A proline on an exposed helix lay at the centre of the chosen site on phosphinothricin acetyltransferase YwnH from Pseudomonadota. Alanines, a leucine and other nonpolar side chains surrounded it, with lysines at the rim. An 86-residue minibinder directed at this patch was varied by a script, each variant being compared with the best design so far, the parent sequence. All structures and outcomes were computed predictions, and real binding may differ.

Target sequence: MKIRTVTPQDAEALTQLLNDVIGAGGTTALETPLTPAEFSEWFISGSTALSCQVAEVDGLLVGFQALSADDALPPDTADIATFSRLSPKVRGVGSALFPATLAAAKSHGFKHINATIRADNVGGLAYYHKMGFRDYDRLPQVPLSDGTPIDRIKKRFSL

Starting binder: ELAIDVDDENREVLEENLPRVLEIALARAAERDLEAVRVEAFQLGGGQTVLTFELRDPDSDDEDDYVRLWIFLVDGDRIEVYDANR

Here is the predicted structure of the unmutated complex.
Amino acid sequence: MKIRTVTPQDAEALTQLLNDVIGAGGTTALETPLTPAEFSEWFISGSTALSCQVAEVDGLLVGFQALSADDALPPDTADIATFSRLSPKVRGVGSALFPATLAAAKSHGFKHINATIRADNVGGLAYYHKMGFRDYDRLPQVPLSDGTPIDRIKKRFSL
Amino acid sequence: ELAIDVDDENREVLEENLPRVLEIALARAAERDLEAVRVEAFQLGGGQTVLTFELRDPDSDDEDDYVRLWIFLVDGDRIEVYDANR
């Protein structure tokens, strides 16, 4: 598995990867598919895009992990998002991505990394805990687009 | 006893680097009255190697009560250590 920084040429393949995860549902808070242009703005070239690390196996993109600035967070805290390909399923994608993202957060001078996870995303909760994130807040009853209330768990990694 | 949790593709990189970084991990565990119980290794682009350790209180019953230690080997010459949750 090869880890590298995203390039603009990755946008179409990563958009498809993300949209497959969105379409499957039950994990990400994102509910609407993105265009490649929206993906590029959010994760690659936009003013809040701090880092996007990509995992690759034999030329196939198998996951990505993004670090972004967020005005709703303290200024010393960056926000993280992690996505892995549903098919084929590759083990250890998130664990291989995180060291590269951690190095990027340090290079930007952040003191914390925030992860906000749906409370029913058991895999996501376990993943961030394994990386060294710990719970620090809970947002109760955040509605999905269909009105279903789901708590959001906030976990923090301190540098 | 330290459990080694590594896929075949990362086994060589773990075996090459574990002796060097284990002493650091044990020292960090001792500073906190913890024990190192699990290690994993990863190879990043540019030839960087990263080892990660799970440190536990031997008297704790909570499977989620552990410290994660990240150790970066930069160009083989520098070691950077991140001890994020304690």
């Amino acid at each position: 598995m090869k880890i590298r920084t995203v390039t603009p040429q990755d946008a179409e393949a990563l958009t498809q990867l993300l949209n497959d995860v969105i379409g499957a549902g039950g994990t990400t808070a994102l509910e609407t598919p993105l265009t490649p242009a929206e993906f590029s703005e959010w994760f690659i070239s936009g003013s809040t895009a701090l880092s996007c690390q990509v995992a690759e196996v034999d030329g196939l993109l198998v996951g990505f992990q993004a670090l972004s600035a967020d005005d709703a967070l303290p200024p010393d805290t960056a926000d993280i998002a992690t996505f892995s390909r549903l098919s084929p399923k590759v083990r250890g994608v998130g664990s291989a991505l995180f060291p590269a993202t951690l190095a990027a957060a340090k290079s930007h001078g952040f003191k914390h990394i925030n992860a906000t996870i749906r409370a029913d995303n058991v895999g996501g909760l376990a993943y961030y805990h394994k990386m060294g994130f710990r719970d620090y807040d809970r947002l109760p009853q955040v509605p999905l687009s269909d009105g279903t209330p789901i708590d959001r768990i906030k976990k923090r990694f301190s540098l | 006893e330290l459990a080694i949790d590594v896929d075949d593709e990362n086994r060589e990189v773990l075996e090459e680097n574990l002796p060097r970084v284990l002493e650091i991990a044990l020292a960090r565990a001792a500073e906190r009255d913890l024990e190192a119980v699990r290690v994993e290794a990863f190879q990043l682009g540019g030839g960087q190697t990263v080892l990660t350790f799970e440190l536990r209180d031997p008297d704790s019953d909570d499977e989620d009560d552990y410290v994660r230690l990240w150790i970066f080997l930069v160009d083989g010459d520098r070691i950077e250590v991140y001890d994020a949750n304690r």

The binder initially laid a β-sheet across the target's helix. Its L44, V50, W70 and F72 gathered around that proline, P99, while its F42 met target S95 and A96. On one flank, binder E80 and Y82 held target K106; on another, binder D64, Y66 and R68 reached the target segment from H129 to R134.

The substitution A84V gave a poorer predicted binder. The alanine, in a binder loop, had made no lasting contact, whereas valine rested against target G132. Meanwhile binder L44 left target P99, and binder W70 lost its hydrogen bond to the target's M131 backbone. The branched side chain may have nudged the sheet without offering enough in return, and the starting sequence was retained.

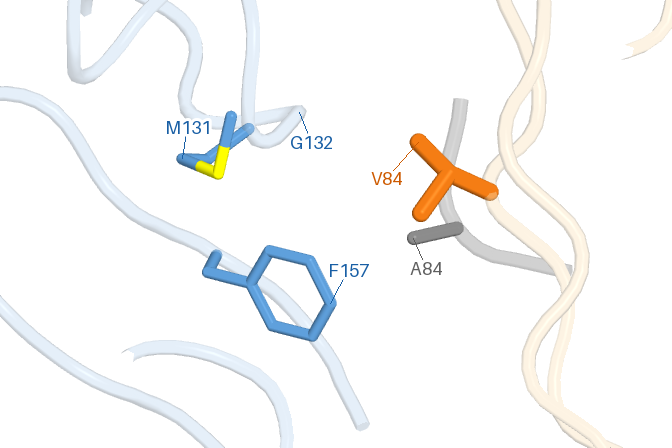
A84V near target M131, G132 and F157, with the old binder laid onto the new pose, the old side chain gray, the new one orange and target residues blue. Each close-up shows one of several predicted models, with close polar atoms joined by dashes; the text counts only contacts that most of the models share.

F72V, in the third strand, was a far poorer predicted binder. Phenylalanine had covered target P99 and L102; with valine, the binder could not be placed reliably. The short side chain probably failed to reach across this nonpolar surface.

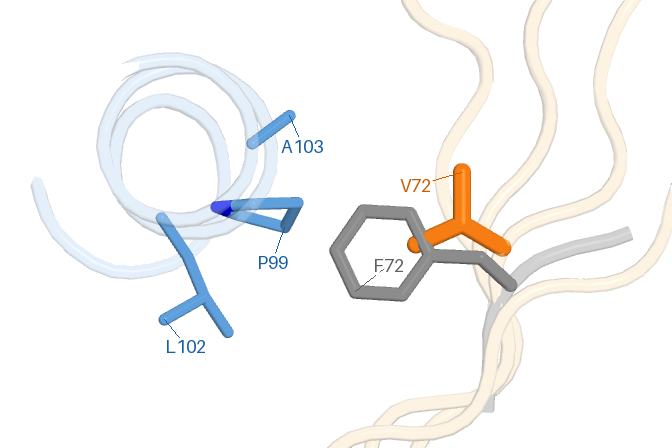
F72V beside target P99, L102 and A103.

The variant E40Y+F72W was also a much poorer predicted binder. Binder E40, in the first strand, had only grazed target K130, while F72 had sat in the core of the interface. No dependable arrangement emerged for the variant. Tryptophan may have been too bulky against target P99 and L102, although its effect could not be separated from that of the new tyrosine.

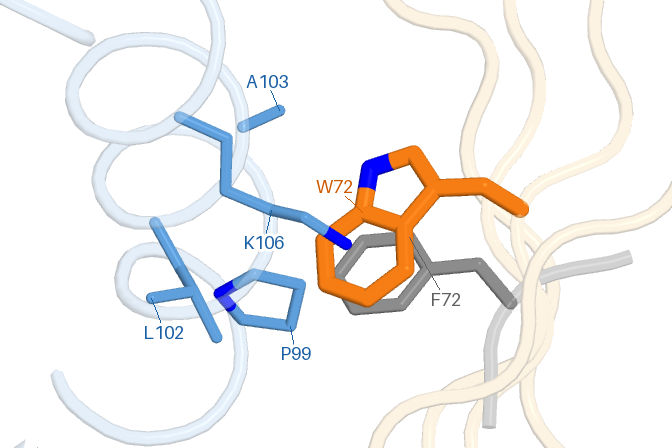
F72W with target P99, L102, A103 and K106.

Combining F42S+W70Y produced a poorer predicted binder. Serine gave up the first-strand phenylalanine's packing against target S95 and A96. In the third strand, tyrosine preserved much of the tryptophan's role, touching target F98, P99, L102 and F157 and hydrogen bonding to the M131 backbone, but it no longer packed against M131. The binder shifted, and its Y82 lost a hydrogen bond to target K106. Reduced nonpolar coverage at either position could have been responsible.

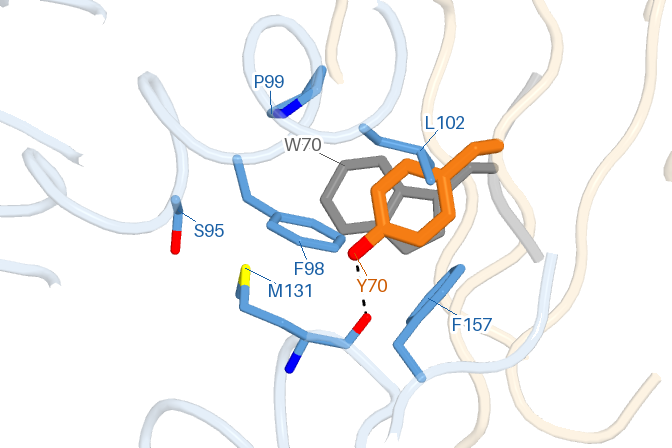
W70Y among target F98, P99, L102, M131 and F157.

With D64E+W70L, the design became a far poorer predicted binder, and its position on the target was uncertain. The binder's loop residue D64 had touched target H129 and formed a backbone hydrogen bond with it, which glutamate could in principle keep. Leucine, however, lacked both the broad face and the hydrogen-bond donor of W70, making it the likelier, though unproven, cause.

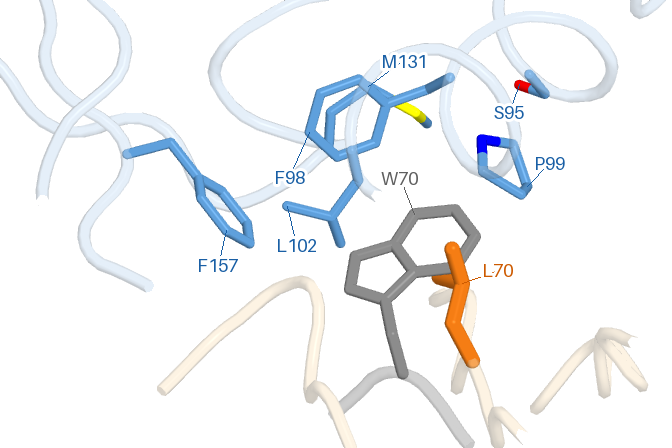
W70L among target F98, P99, L102, M131 and F157.

Y82W, in the fourth strand, yielded a better predicted binder. Tryptophan gave up the tyrosine's hydrogen bond to target K106 but still lay against L102 and K106, and it extended to L159. The binder settled differently: its N10 hydrogen bonded to the backbone of target M1, and its F42 reached target I3. The same L44 and W70 contacts disappeared as with A84V, so those losses alone did not dictate an outcome; here the wider coverage plausibly outweighed them. This variant became the parent sequence.

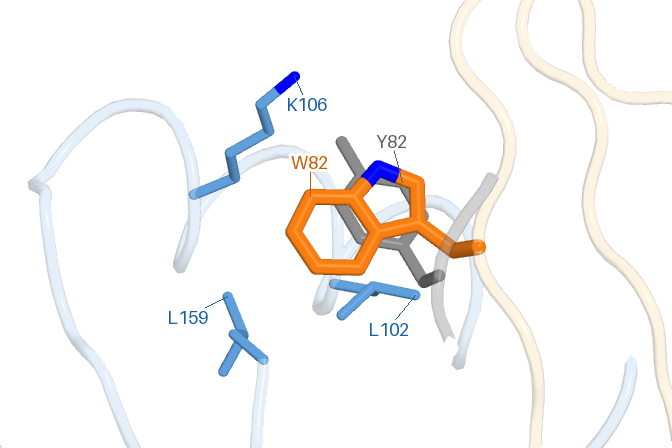
Y82W beside target L102, K106 and L159.

On that background, F42V+V50L was a much poorer predicted binder. Binder F42 had spanned target I3 and A96, and V50, in the second strand, had touched target P99. The variant had no well-defined placement. Removal of the ring, crowding at the proline, or both might have unseated it.

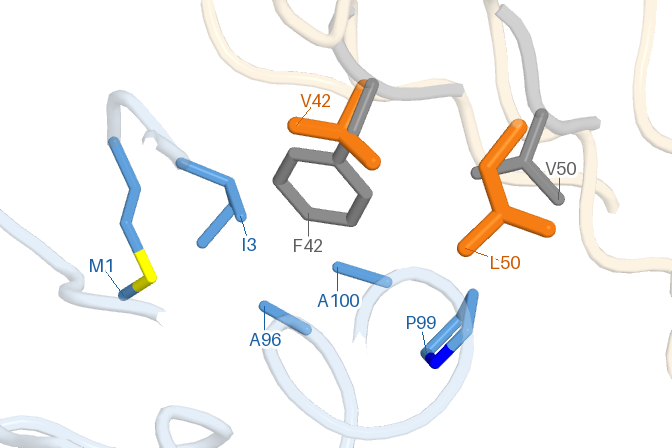
F42V+V50L laid onto the earlier design's pose, with target M1, I3, A96, P99 and A100.

The loop substitution D7N made a far poorer predicted binder. Aspartate had hydrogen bonded to the backbone of target M1, but asparagine found no stable partner. The bond from binder N10 to M1 also vanished, as did the packing of binder L44 against target I3. Because the two side chains were similar in size, the charged carboxylate, a stronger hydrogen-bond acceptor, seemed to be what secured this edge.

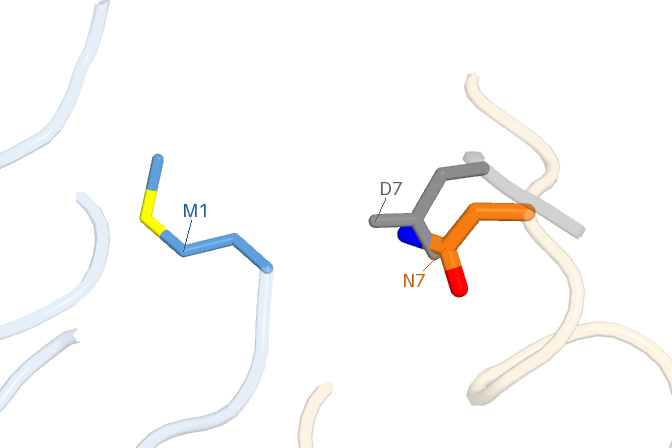
D7N next to target M1.

L44F left the design a comparable predicted binder. The first-strand leucine had touched target I3 and A100; phenylalanine kept both and added A103, while binder E9 came against target M1. The position apparently accepted either hydrophobic side chain, but the extra contacts brought no clear benefit, and leucine stayed.

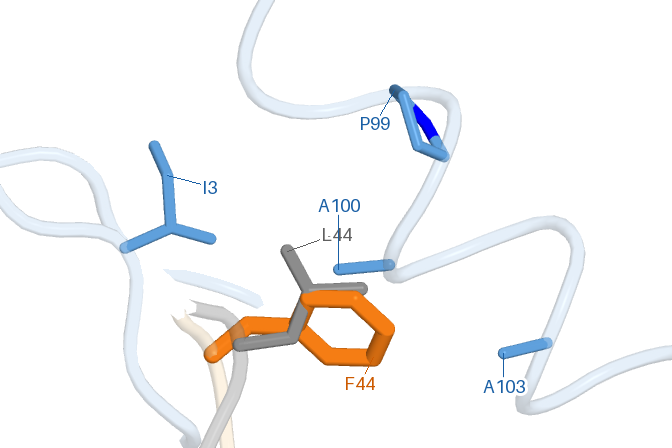
L44F with target I3, P99, A100 and A103.

E80K, in the fourth strand, resulted in a far poorer predicted binder. Glutamate had formed a salt bridge with target K106, whereas lysine made no persistent contact, presumably because the like charges repelled. The binder moved, its D7 and N10 releasing target M1 and its F42 leaving I3. Contacts from the starting arrangement returned at target S95, P99 and H129, evidently without compensating.

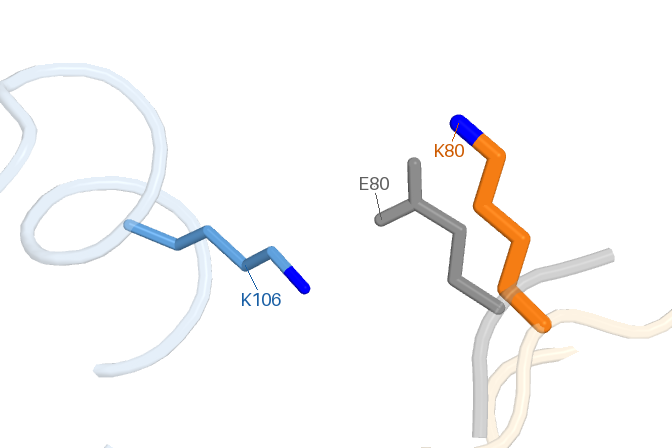
E80K and target K106.

As a predicted binder, F72Y was about equal to the parent sequence. Phenylalanine had lain on target P99 and L102; tyrosine lay on P99 and A103 and hydrogen bonded to the P99 backbone. Binder E9 gained contact with target M1 and K2, but binder F42 lost target I3 and binder W70 lost target M131. Gains and losses appeared to cancel, suggesting that either six-membered ring fitted here. The substitution was not carried forward.

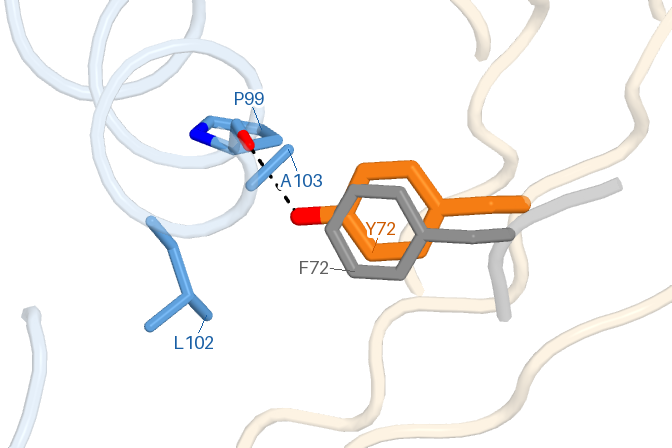
F72Y beside target P99, L102 and A103.

The pair V50W+N85D proved a much poorer predicted binder. Where valine had touched only target P99, tryptophan added L102 and a hydrogen bond to the P99 backbone. In the binder loop, aspartate lost the asparagine's faint contact with target G132 and R134. The binder shifted with the same exchange of contacts as in E80K, including the losses at target M1 and I3. The large ring may have gained locally at the expense of that edge, though N85D could have contributed.

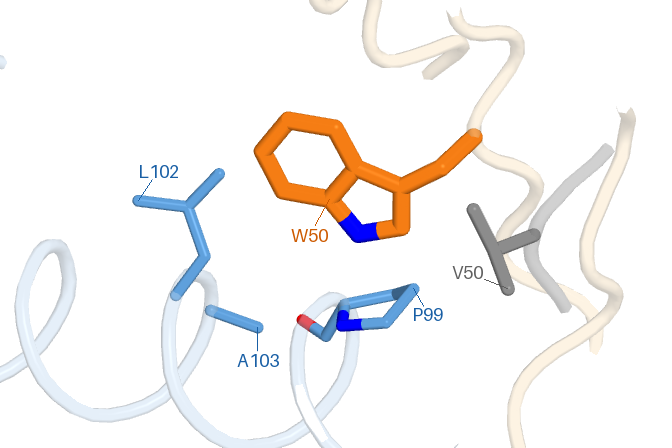
V50W near target P99, L102 and A103.

R68F+W82F gave a better predicted binder. In the third strand, arginine had hydrogen bonded to the backbone of target K130 and touched M131; phenylalanine instead packed against both residues. Binder D64 and Y66 gained backbone hydrogen bonds to target K130, and Y66 also leaned on it. At binder position 82, the smaller ring kept target L102 and K106 but relinquished L159. A closer fit around K130, whose long aliphatic stem suited an aromatic neighbour, was a plausible explanation, but neither substitution was tested alone. Both entered the parent sequence.

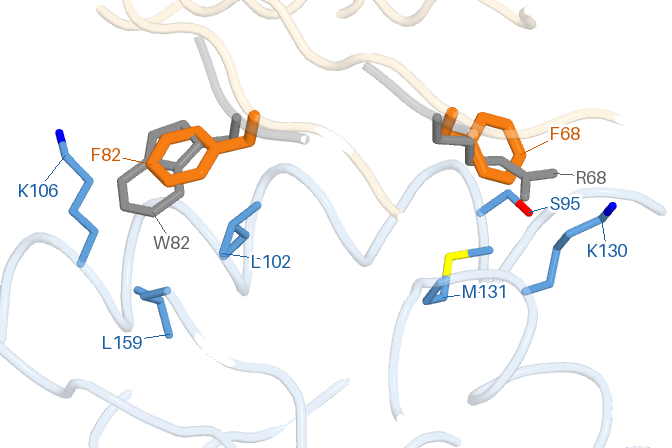
R68F+W82F with target L102, K106, K130, M131 and L159.

The variant L44W+N85Y was a far poorer predicted binder, for which no trustworthy complex was obtained. Binder L44 had sat against target I3 and A100, while N85 had merely brushed target R134. Since phenylalanine had been tolerated at position 44, tryptophan may have exceeded the available room. Yet both variants that altered N85 fared badly, so a role for that loop remained possible.

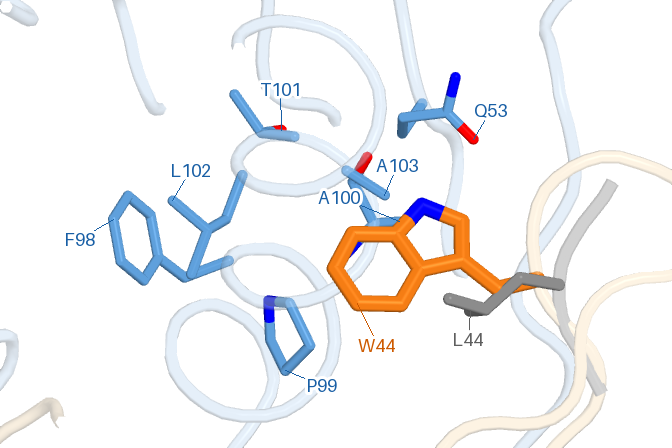
L44W laid onto the earlier design's pose, with target Q53 and F98 through A103.

T52L+F72L likewise made a much poorer predicted binder. Binder T52, in the second strand, had scarcely reached target P99, whereas F72 had covered target P99, L102 and A103. The variant's placement was unresolved. Loss of the flat ring was consistent with the result for F72V, although added bulk at position 52 might also have interfered.

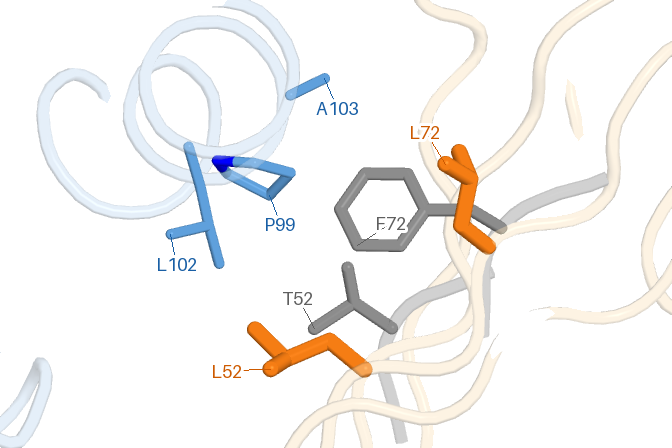
T52L+F72L beside target P99, L102 and A103.

The best design overall was therefore the R68F+W82F variant. It differed from the start by R68F+Y82F and was a far better predicted binder than that original sequence.

Final binder: ELAIDVDDENREVLEENLPRVLEIALARAAERDLEAVRVEAFQLGGGQTVLTFELRDPDSDDEDDYVFLWIFLVDGDRIEVFDANR

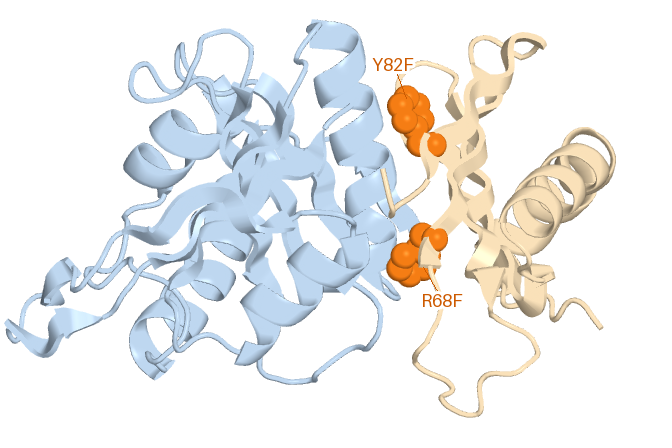
The final complex, with the target pale blue, the binder pale orange and the substituted side chains F68 and F82 as orange spheres.

Taken together, the predictions favored a sheet presenting closely fitted, largely aromatic side chains around target P99 and L102. Binder W70 provided the broadest coverage, and position 72 did best with phenylalanine or tyrosine. Binder F42, with leucine or phenylalanine at 44, covered the region of target I3, A96 and A100, while a small valine at binder position 50 met the proline. The best design placed phenylalanine at 68 against target K130 and M131, and at 82 against target L102 and K106.

At the edges, the predictions favored acidic anchors: binder D7 for the backbone of target M1, and binder E80 for target K106. They disfavored neutralizing the former or reversing the charge of the latter. They also disfavored shrinking binder residues 42, 70 or 72 and introducing tryptophan at 44, 50 or 72, although most of that evidence came from paired substitutions. An added local contact was generally not enough to improve predicted binding when the rest of the interface gave up as much in exchange.